# Shaping a minibinder against dihydrofolate reductase

Our target is dihydrofolate reductase: MLGLIWAQGHDRAIGRDGAMAWHVPEDMAFFRTMTTGHPVIMGRKTWESLGEKYRPLPGRQNIVVTRNPGYFANGALLAPSVEEAYSLARMSAKAATGEDDPLVWVMGGGQIYAAALELADGVVVTDIDLEVPGADTFAPHIPFDWETVSSDPERGWHTSTNGTRYRMSVYRKKRSGFNPGGQIGH

Our starting binder, 63 residues long: MKFKLTEEEFKAYLKMGFSSGHLKIAIQFFLEMAGEIDLVEIIKNMSPKQLKEFLKKYYKKKQ

Predicted complex (target, then binder):
Amino acid sequence: MLGLIWAQGHDRAIGRDGAMAWHVPEDMAFFRTMTTGHPVIMGRKTWESLGEKYRPLPGRQNIVVTRNPGYFANGALLAPSVEEAYSLARMSAKAATGEDDPLVWVMGGGQIYAAALELADGVVVTDIDLEVPGADTFAPHIPFDWETVSSDPERGWHTSTNGTRYRMSVYRKKRSGFNPGGQIGH
Amino acid sequence: MKFKLTEEEFKAYLKMGFSSGHLKIAIQFFLEMAGEIDLVEIIKNMSPKQLKEFLKKYYKKKQ
């Protein structure tokens, strides 16, 4: 199973000058809880944006997508594409846990999210109620054949301890009589 | 049927001071990915209090 997880400001902004433009402790805690114990896939720029003490993210198999086979990511596996990163993540998680269809997360950045959507079974989005002037990195559009499964809160916003408003949503591909993660007559 | 969310993760959510709304969205994601559509629909309409009681009964029965 492949899940995408991100936080976005207004207009799907996810970054500015190689960093997140906000600090929402509740979202950081949510991200850690959702991803811990599962492999995480990220692009090279996202890997490099992590602080040294957070690289690799603890309790998770880190996988860095890069076309540079000589790239060194201490404590991470390398893959040349999202497709190969996902295949590698599933093998690593199966070896560690025995799960045949383990949950794997994609954590960015924008180009990696866009590529991963073609393989994804679900998307979890935190909306941050902030404008991000000068944003240079954006989340992909959720395709029109995807639907909101649930939102937290159901209406309105949570308020962070720092006063920033946020909300979380789960999306999946619209059902047409098929399981989104299942095989279809091949 | 098995939740992807472990009892340890459930306890961690409770201890971290997550609202029952945050717990609900996490459970719905795991159930949706597991193909448990009937359970997703049942918990979708639960209040935070109802969800906590449901999950306590669920983990109690698995002991």
């Amino acid at each position: 199973m492949l899940g995408l997880i991100w936080a976005q400001g207004h207009d799907r902004a996810i970054g500015r000058d190689g960093a997140m433009a906000w600090h929402v402790p509740e979202d950081m805690a949510f991200f850690r809880t959702m991803t811990t114990g599962h492999p995480v896939i990220m692009g090279r720029k996202t890997w490099e944006s992590l602080g040294e003490k957070y690289r690799p993210l603890p309790g998770r198999q880190n996988i860095v997508v890069t076309r540079n086979p000589g790239y060194f990511a201490n404590g991470a596996l390398l893959a040349p594409s999202v497709e190969e990163a996902y295949s590698l993540a599933r093998m690593s998680a199966k070896a560690a846990t025995g799960e045949d269809d383990p949950l794997v997360w994609v954590m960015g950045g924008g180009q990696i999210y866009a590529a991963a959507l073609e393989l994804a079974d679900g998307v979890v989005v935190t909306d941050i109620d902030l404008e991000v002037p000068g944003a240079d990195t954006f989340a992909p559009h959720i395709p029109f054949d995807w639907e909101t499964v649930s939102s937290d809160p159901e209406r309105g916003w949570h308020t962070s301890t720092n006063g920033t408003r946020y909300r979380m949503s789960v999306y999946r591909k619209k059902r047409s009589g098929f399981n989104p993660g299942g095989q279809i007559g091949h | 049927m098995k939740f992807k969310l472990t009892e340890e993760e459930f306890k961690a959510y409770l201890k971290m001071g997550f609202s029952s709304g945050h717990l609900k969205i996490a459970i719905q994601f795991f159930l949706e990915m597991a193909g448990e559509i009937d359970l997703v629909e049942i918990i979708k309409n639960m209040s935070p209090k109802q969800l906590k009681e449901f999950l306590k009964k669920y983990y109690k029965k698995k002991q």

The site spans a helical stretch of the target, including F30, T33 and M34, and nearby strands carrying V149, D152 and R172. Every structure and binding outcome here is a prediction, with no experiment behind it. The starting design is our current lead, although the model cannot place it on the target with confidence.

## Helix 2 and its surroundings

We begin with G21→A and A34→V, both in the binder's helix 2. From what the model says, the pair likely diminishes binding. Each swap adds a little nonpolar bulk, but neither design has a reliable pose to show what that bulk meets.

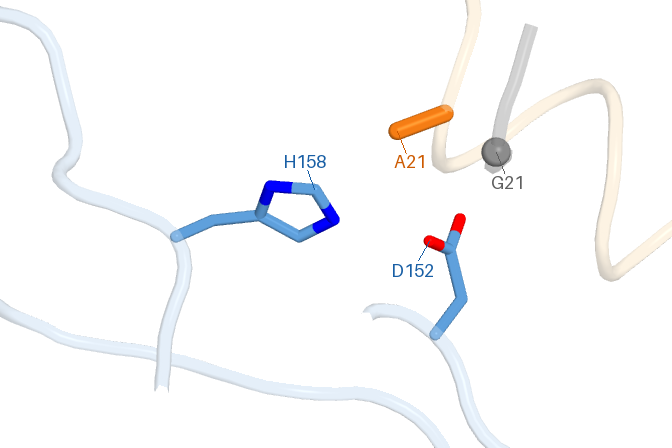
G21→A near target D152 and H158, with the old side chain gray, the new one orange and target residues blue. Here and below, any dashes link polar atoms that lie close in one sampled model; the text follows the consensus of the predictions, so the two can differ.

When introduced into this binder, K4→R in the opening loop and M33→L in helix 2 are predicted to impair binding. One keeps a positive charge and the other stays hydrophobic. With the placement still uncertain, we cannot blame either.

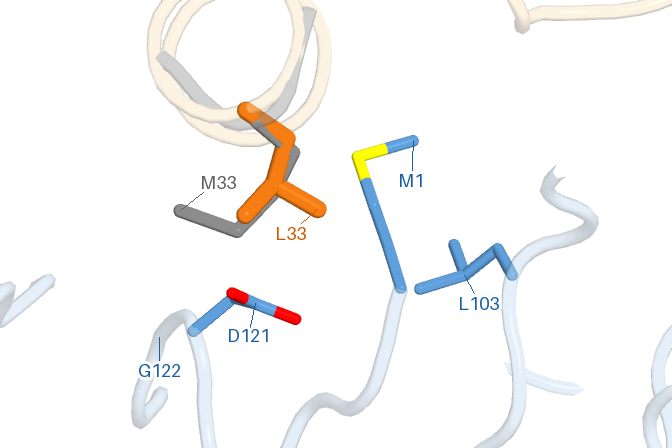
M33→L beside target M1, L103, D121 and G122.

Next, S19→A in a binder loop: predicted binding about flat against the current lead. The swap removes a hydroxyl, and the pose remains unsettled.

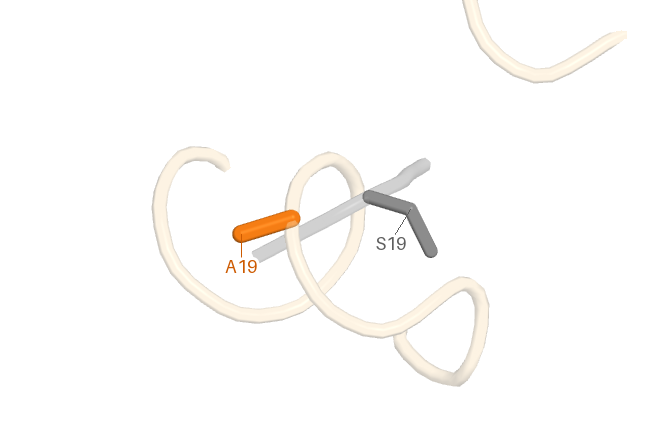
S19→A, with the old binder laid onto the new pose and no target residue close enough to draw.

The model suggests that G35→A, in the loop after helix 2, likely weakens binding. Glycine allows backbone turns that alanine resists, which might matter here, but we have no dependable contacts to consult.

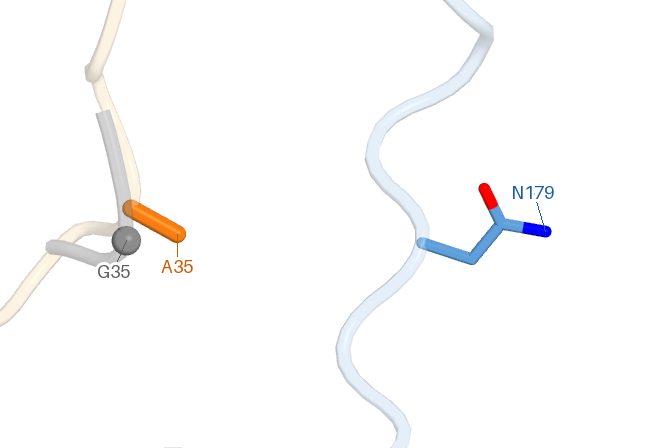
G35→A near target N179.

Introduced into helix 1, K15→Q has essentially no predicted effect on binding. A positive charge becomes a neutral amide, and the binder still finds no clear position.

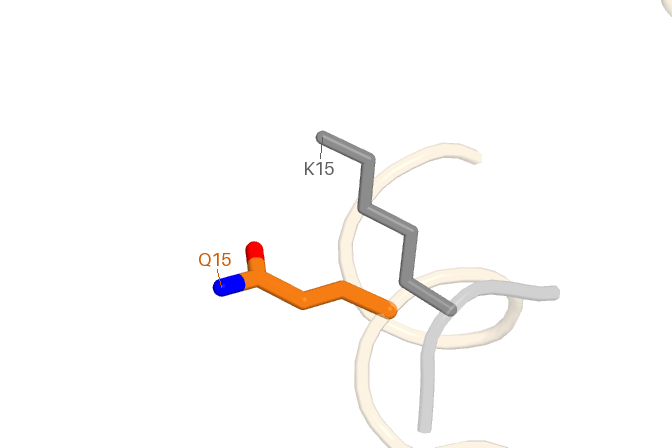
K15→Q, with no target residue close enough to draw.

Now G21→V, alone in helix 2: predicted binding down. Branched valine may crowd this spot, though the uncertain pose leaves that a guess. None of these swaps is kept.

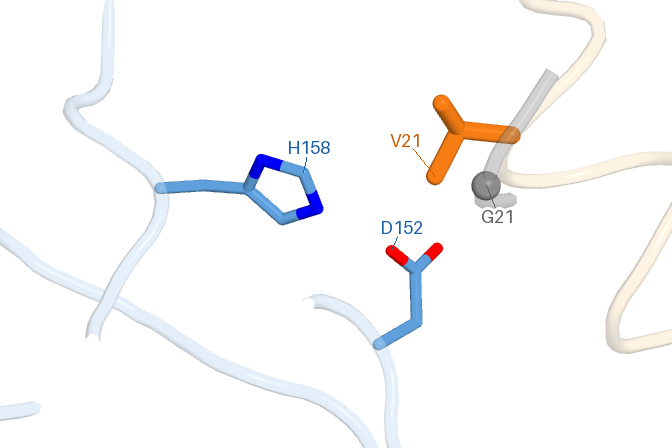
G21→V near target D152 and H158.

From what the model says, K24→R in helix 2 likely enhances binding greatly. A confident pose appears, with binder R24 forming a salt bridge to target D152. Lysine is positive too, so charge alone cannot be the reason. Arginine's flat guanidinium group can meet both oxygens of a carboxylate, and that may fix the binder in place. This becomes the current lead.

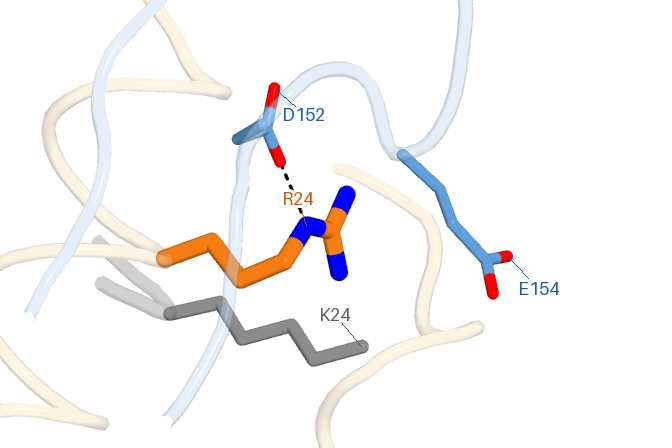
K24→R beside target D152 and E154.

## Helix 1 and the start of helix 2

When introduced into this lead, Y13→A is predicted to impair binding severely. In helix 1, the tyrosine lies against target T33 and M34. With alanine there, the model loses its pose, presumably because a methyl group cannot cover the same surface.

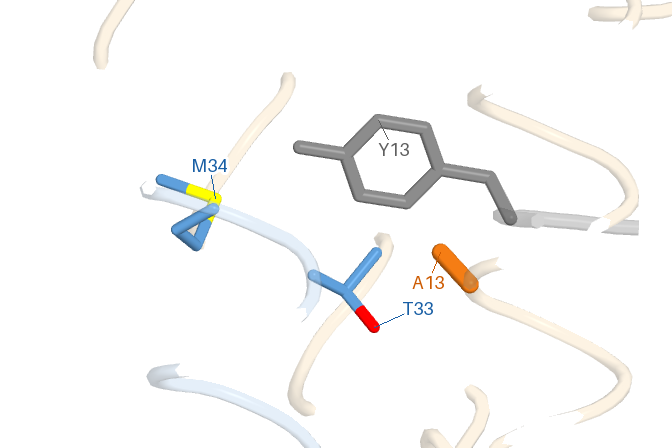
Y13→A near target T33 and M34, with the variant laid onto the earlier design's pose.

Y13→W together with R24→M: predicted binding far down. Tryptophan enlarges the ring that rests on target T33 and M34, while uncharged methionine cannot form the salt bridge to target D152. The pose again becomes unreliable. Either swap could be responsible, so this step gives no separate verdict on tryptophan.

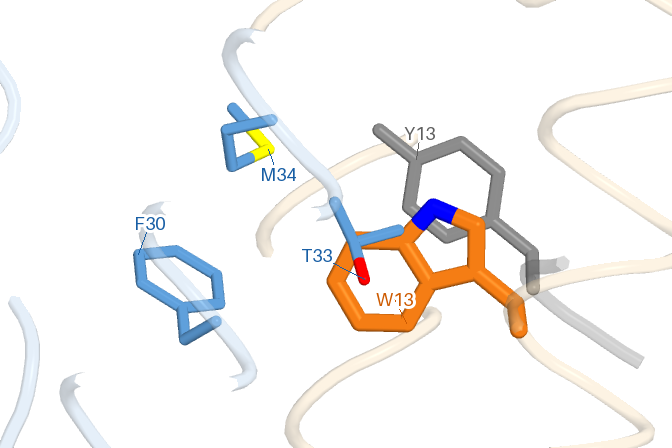
Y13→W beside target F30, T33 and M34.

According to the model, F18→Y in a loop plus G21→K in helix 2 likely diminishes binding. Neither ring at binder position 18 holds a steady contact. Binder G21 only grazes target D152, H158 and M168, whereas the lysine leans on H158. Binder H22 leaves target E26, packs against H158 and hydrogen-bonds to D152 and Y166.

Meanwhile, binder R24 loses its salt bridge and binder Y13 slips off target M34. The new contacts apparently do not repay those losses.

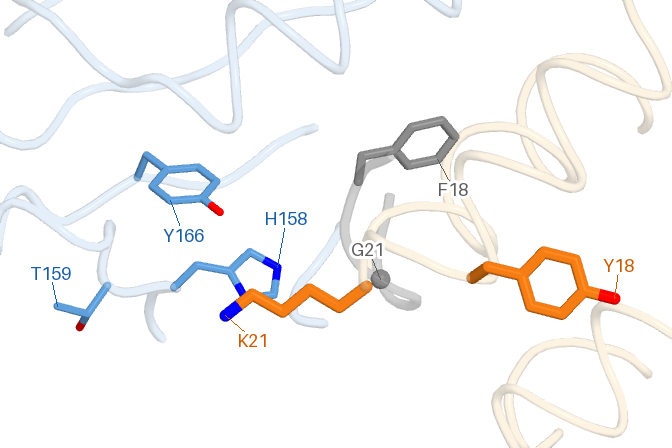
G21→K and F18→Y with target H158, T159 and Y166, the old binder laid onto the new pose.

Placed in helix 1, A12→V is predicted to impair binding sharply. The alanine just brushes target T33, and with valine no trustworthy pose remains. A light contact need not mean spare room: the branched side chain may push the helix away. The current lead still carries only K24→R.

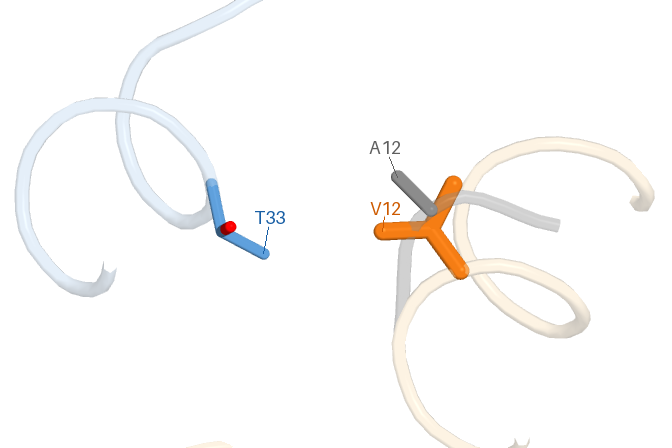
A12→V beside target T33.

## Along the target's strands and helix

E32→A in the binder's helix 2: predicted binding up against the current lead. The glutamate packs against target V149 and R172 and forms salt bridges with R172 and R175. Alanine keeps only the V149 contact. In helix 3, however, binder I37 moves from target R175 to R172, and binder V40 reaches target V149.

Why might losing salt bridges help? Exposed ion pairs compete with water and can contribute little, and the smaller residue may let helix 3 settle closer. We keep the swap.

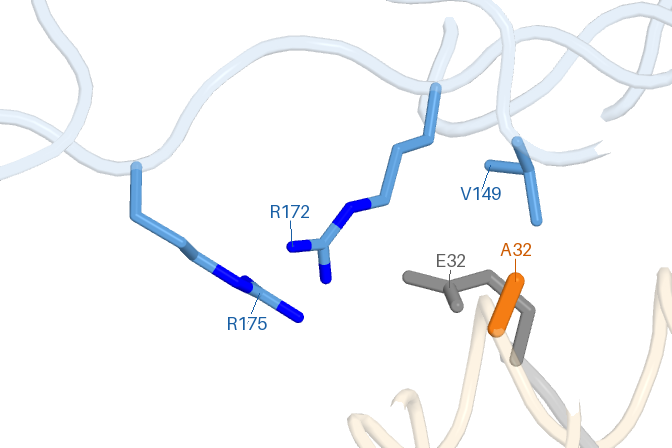
E32→A with target V149, R172 and R175.

From what the model says, Y13→F with A26→R likely diminishes binding greatly. In helix 2, binder A26 sits against target M34. The arginine packs on target T33 and M34 and hydrogen-bonds to the T33 backbone, while phenylalanine at binder position 13 has no lasting contact.

The pose shifts, bringing binder I25 and Q28 onto target S150 and taking binder H22 off target E26. Arginine may be displacing the ring from its patch, but we cannot separate that from the loss of tyrosine's hydroxyl.

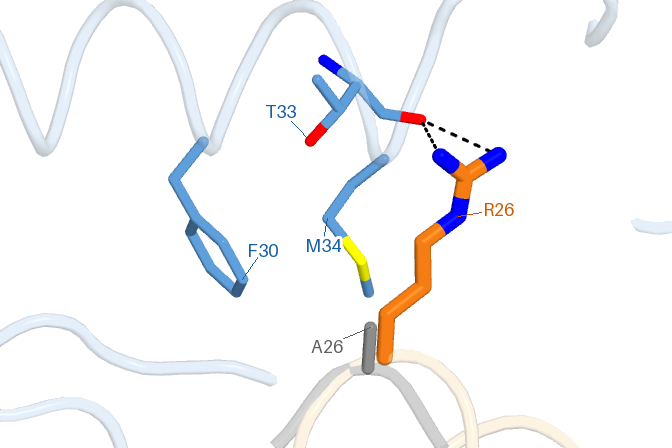
A26→R beside target F30, T33 and M34.

When introduced together, E8→L in helix 1 and S47→N in a loop are predicted to improve binding. Binder E8 has no steady partner, and leucine lightly touches target T36 and G37. Position 47 makes no regular target contact with either side chain. Elsewhere, binder T6 gains packing against target E99 and binder I25 leaves target S151.

These small changes do not clearly explain the gain, and neither swap is tested alone. Both join the current lead.

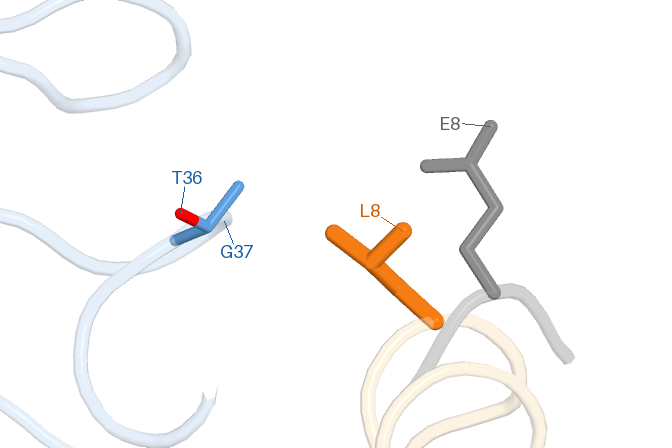
E8→L near target T36 and G37.

M16→F in the loop after helix 1: predicted binding far down. Methionine rests on target T33, but phenylalanine finds no stable contact, even as binder I25 regains target S151. A flexible chain probably fits here in a way that a rigid ring cannot.

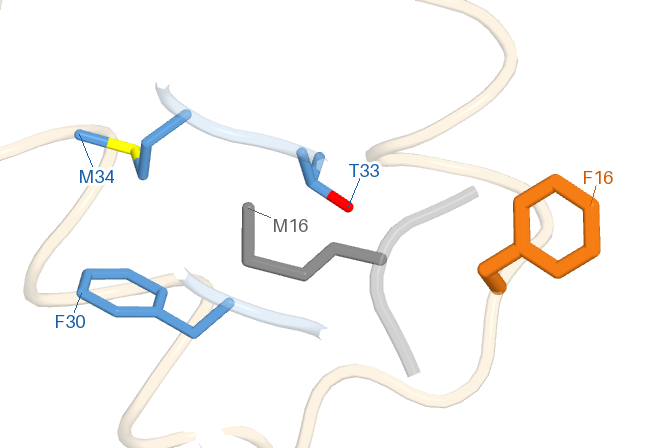
M16→F beside target F30, T33 and M34.

The model indicates that A26→I in helix 2 with I37→D in helix 3 likely weakens binding. Isoleucine adds target F30 to alanine's contact with M34. Aspartate replaces packing on target R172 with salt bridges to R172 and R175. Binder R24 gains hydrogen bonds to target S150 and the S151 backbone, and the backbone of binder H22 gains one to target D152.

Yet binder T6 leaves target E99, binder Y13 leaves target M34, and binder H22 leaves target E26. That lost packing may outweigh the gains, though we cannot assign it to one swap. The lead is unchanged.

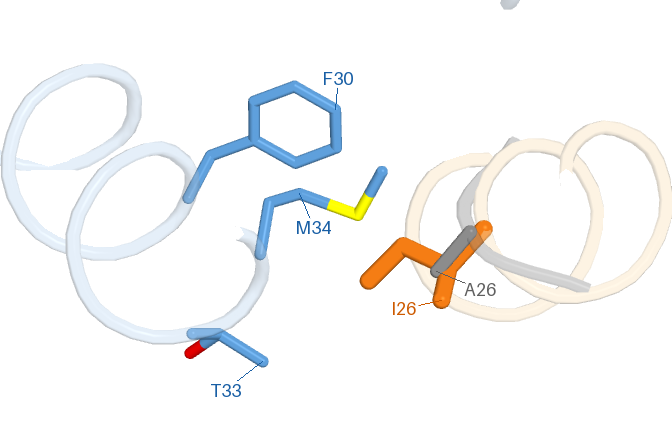
A26→I beside target F30, T33 and M34.

## The assembled interface

The best design carries K24→R, E32→A, E8→L and S47→N. It has a confidently modelled interface and is predicted to bind far better than the start.

Its sequence: MKFKLTELEFKAYLKMGFSSGHLRIAIQFFLAMAGEIDLVEIIKNMNPKQLKEFLKKYYKKKQ

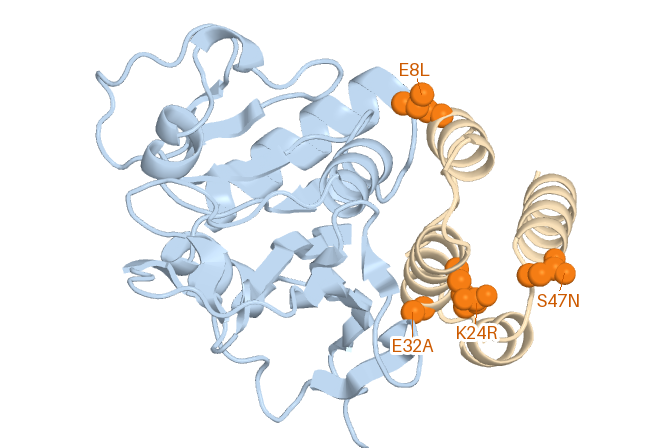
The final complex, with the target pale blue, the binder pale orange and side chains that differ from the start as orange spheres.

What does this target want? The predictions favor arginine at binder position 24, facing target D152. Against target T33 and M34 they favor tyrosine at binder position 13, with small A12 and flexible M16 beside T33. Near target V149, they prefer alanine to glutamate at binder position 32, with hydrophobic binder I37 and V40 packing alongside.

Much of the modelled interface rests on helix 2. Binder I25 covers target F30, M168 and V170, binder F29 sits among target M34, L103, W105 and V124, and binder M33 meets target M1, D121 and G122. Binder H22 packs against target E26 and Y166, while binder E9 and Q28 hydrogen-bond to target H38 and S150, respectively. These roles come from the predicted structure rather than from isolated swaps.

The predictions argue against trimming binder Y13 to alanine, valine at binder position 12, and phenylalanine at 16. More tentatively, they disfavor enlarging binder G21 or A26, and giving up packing for salt bridges to target R172 and R175.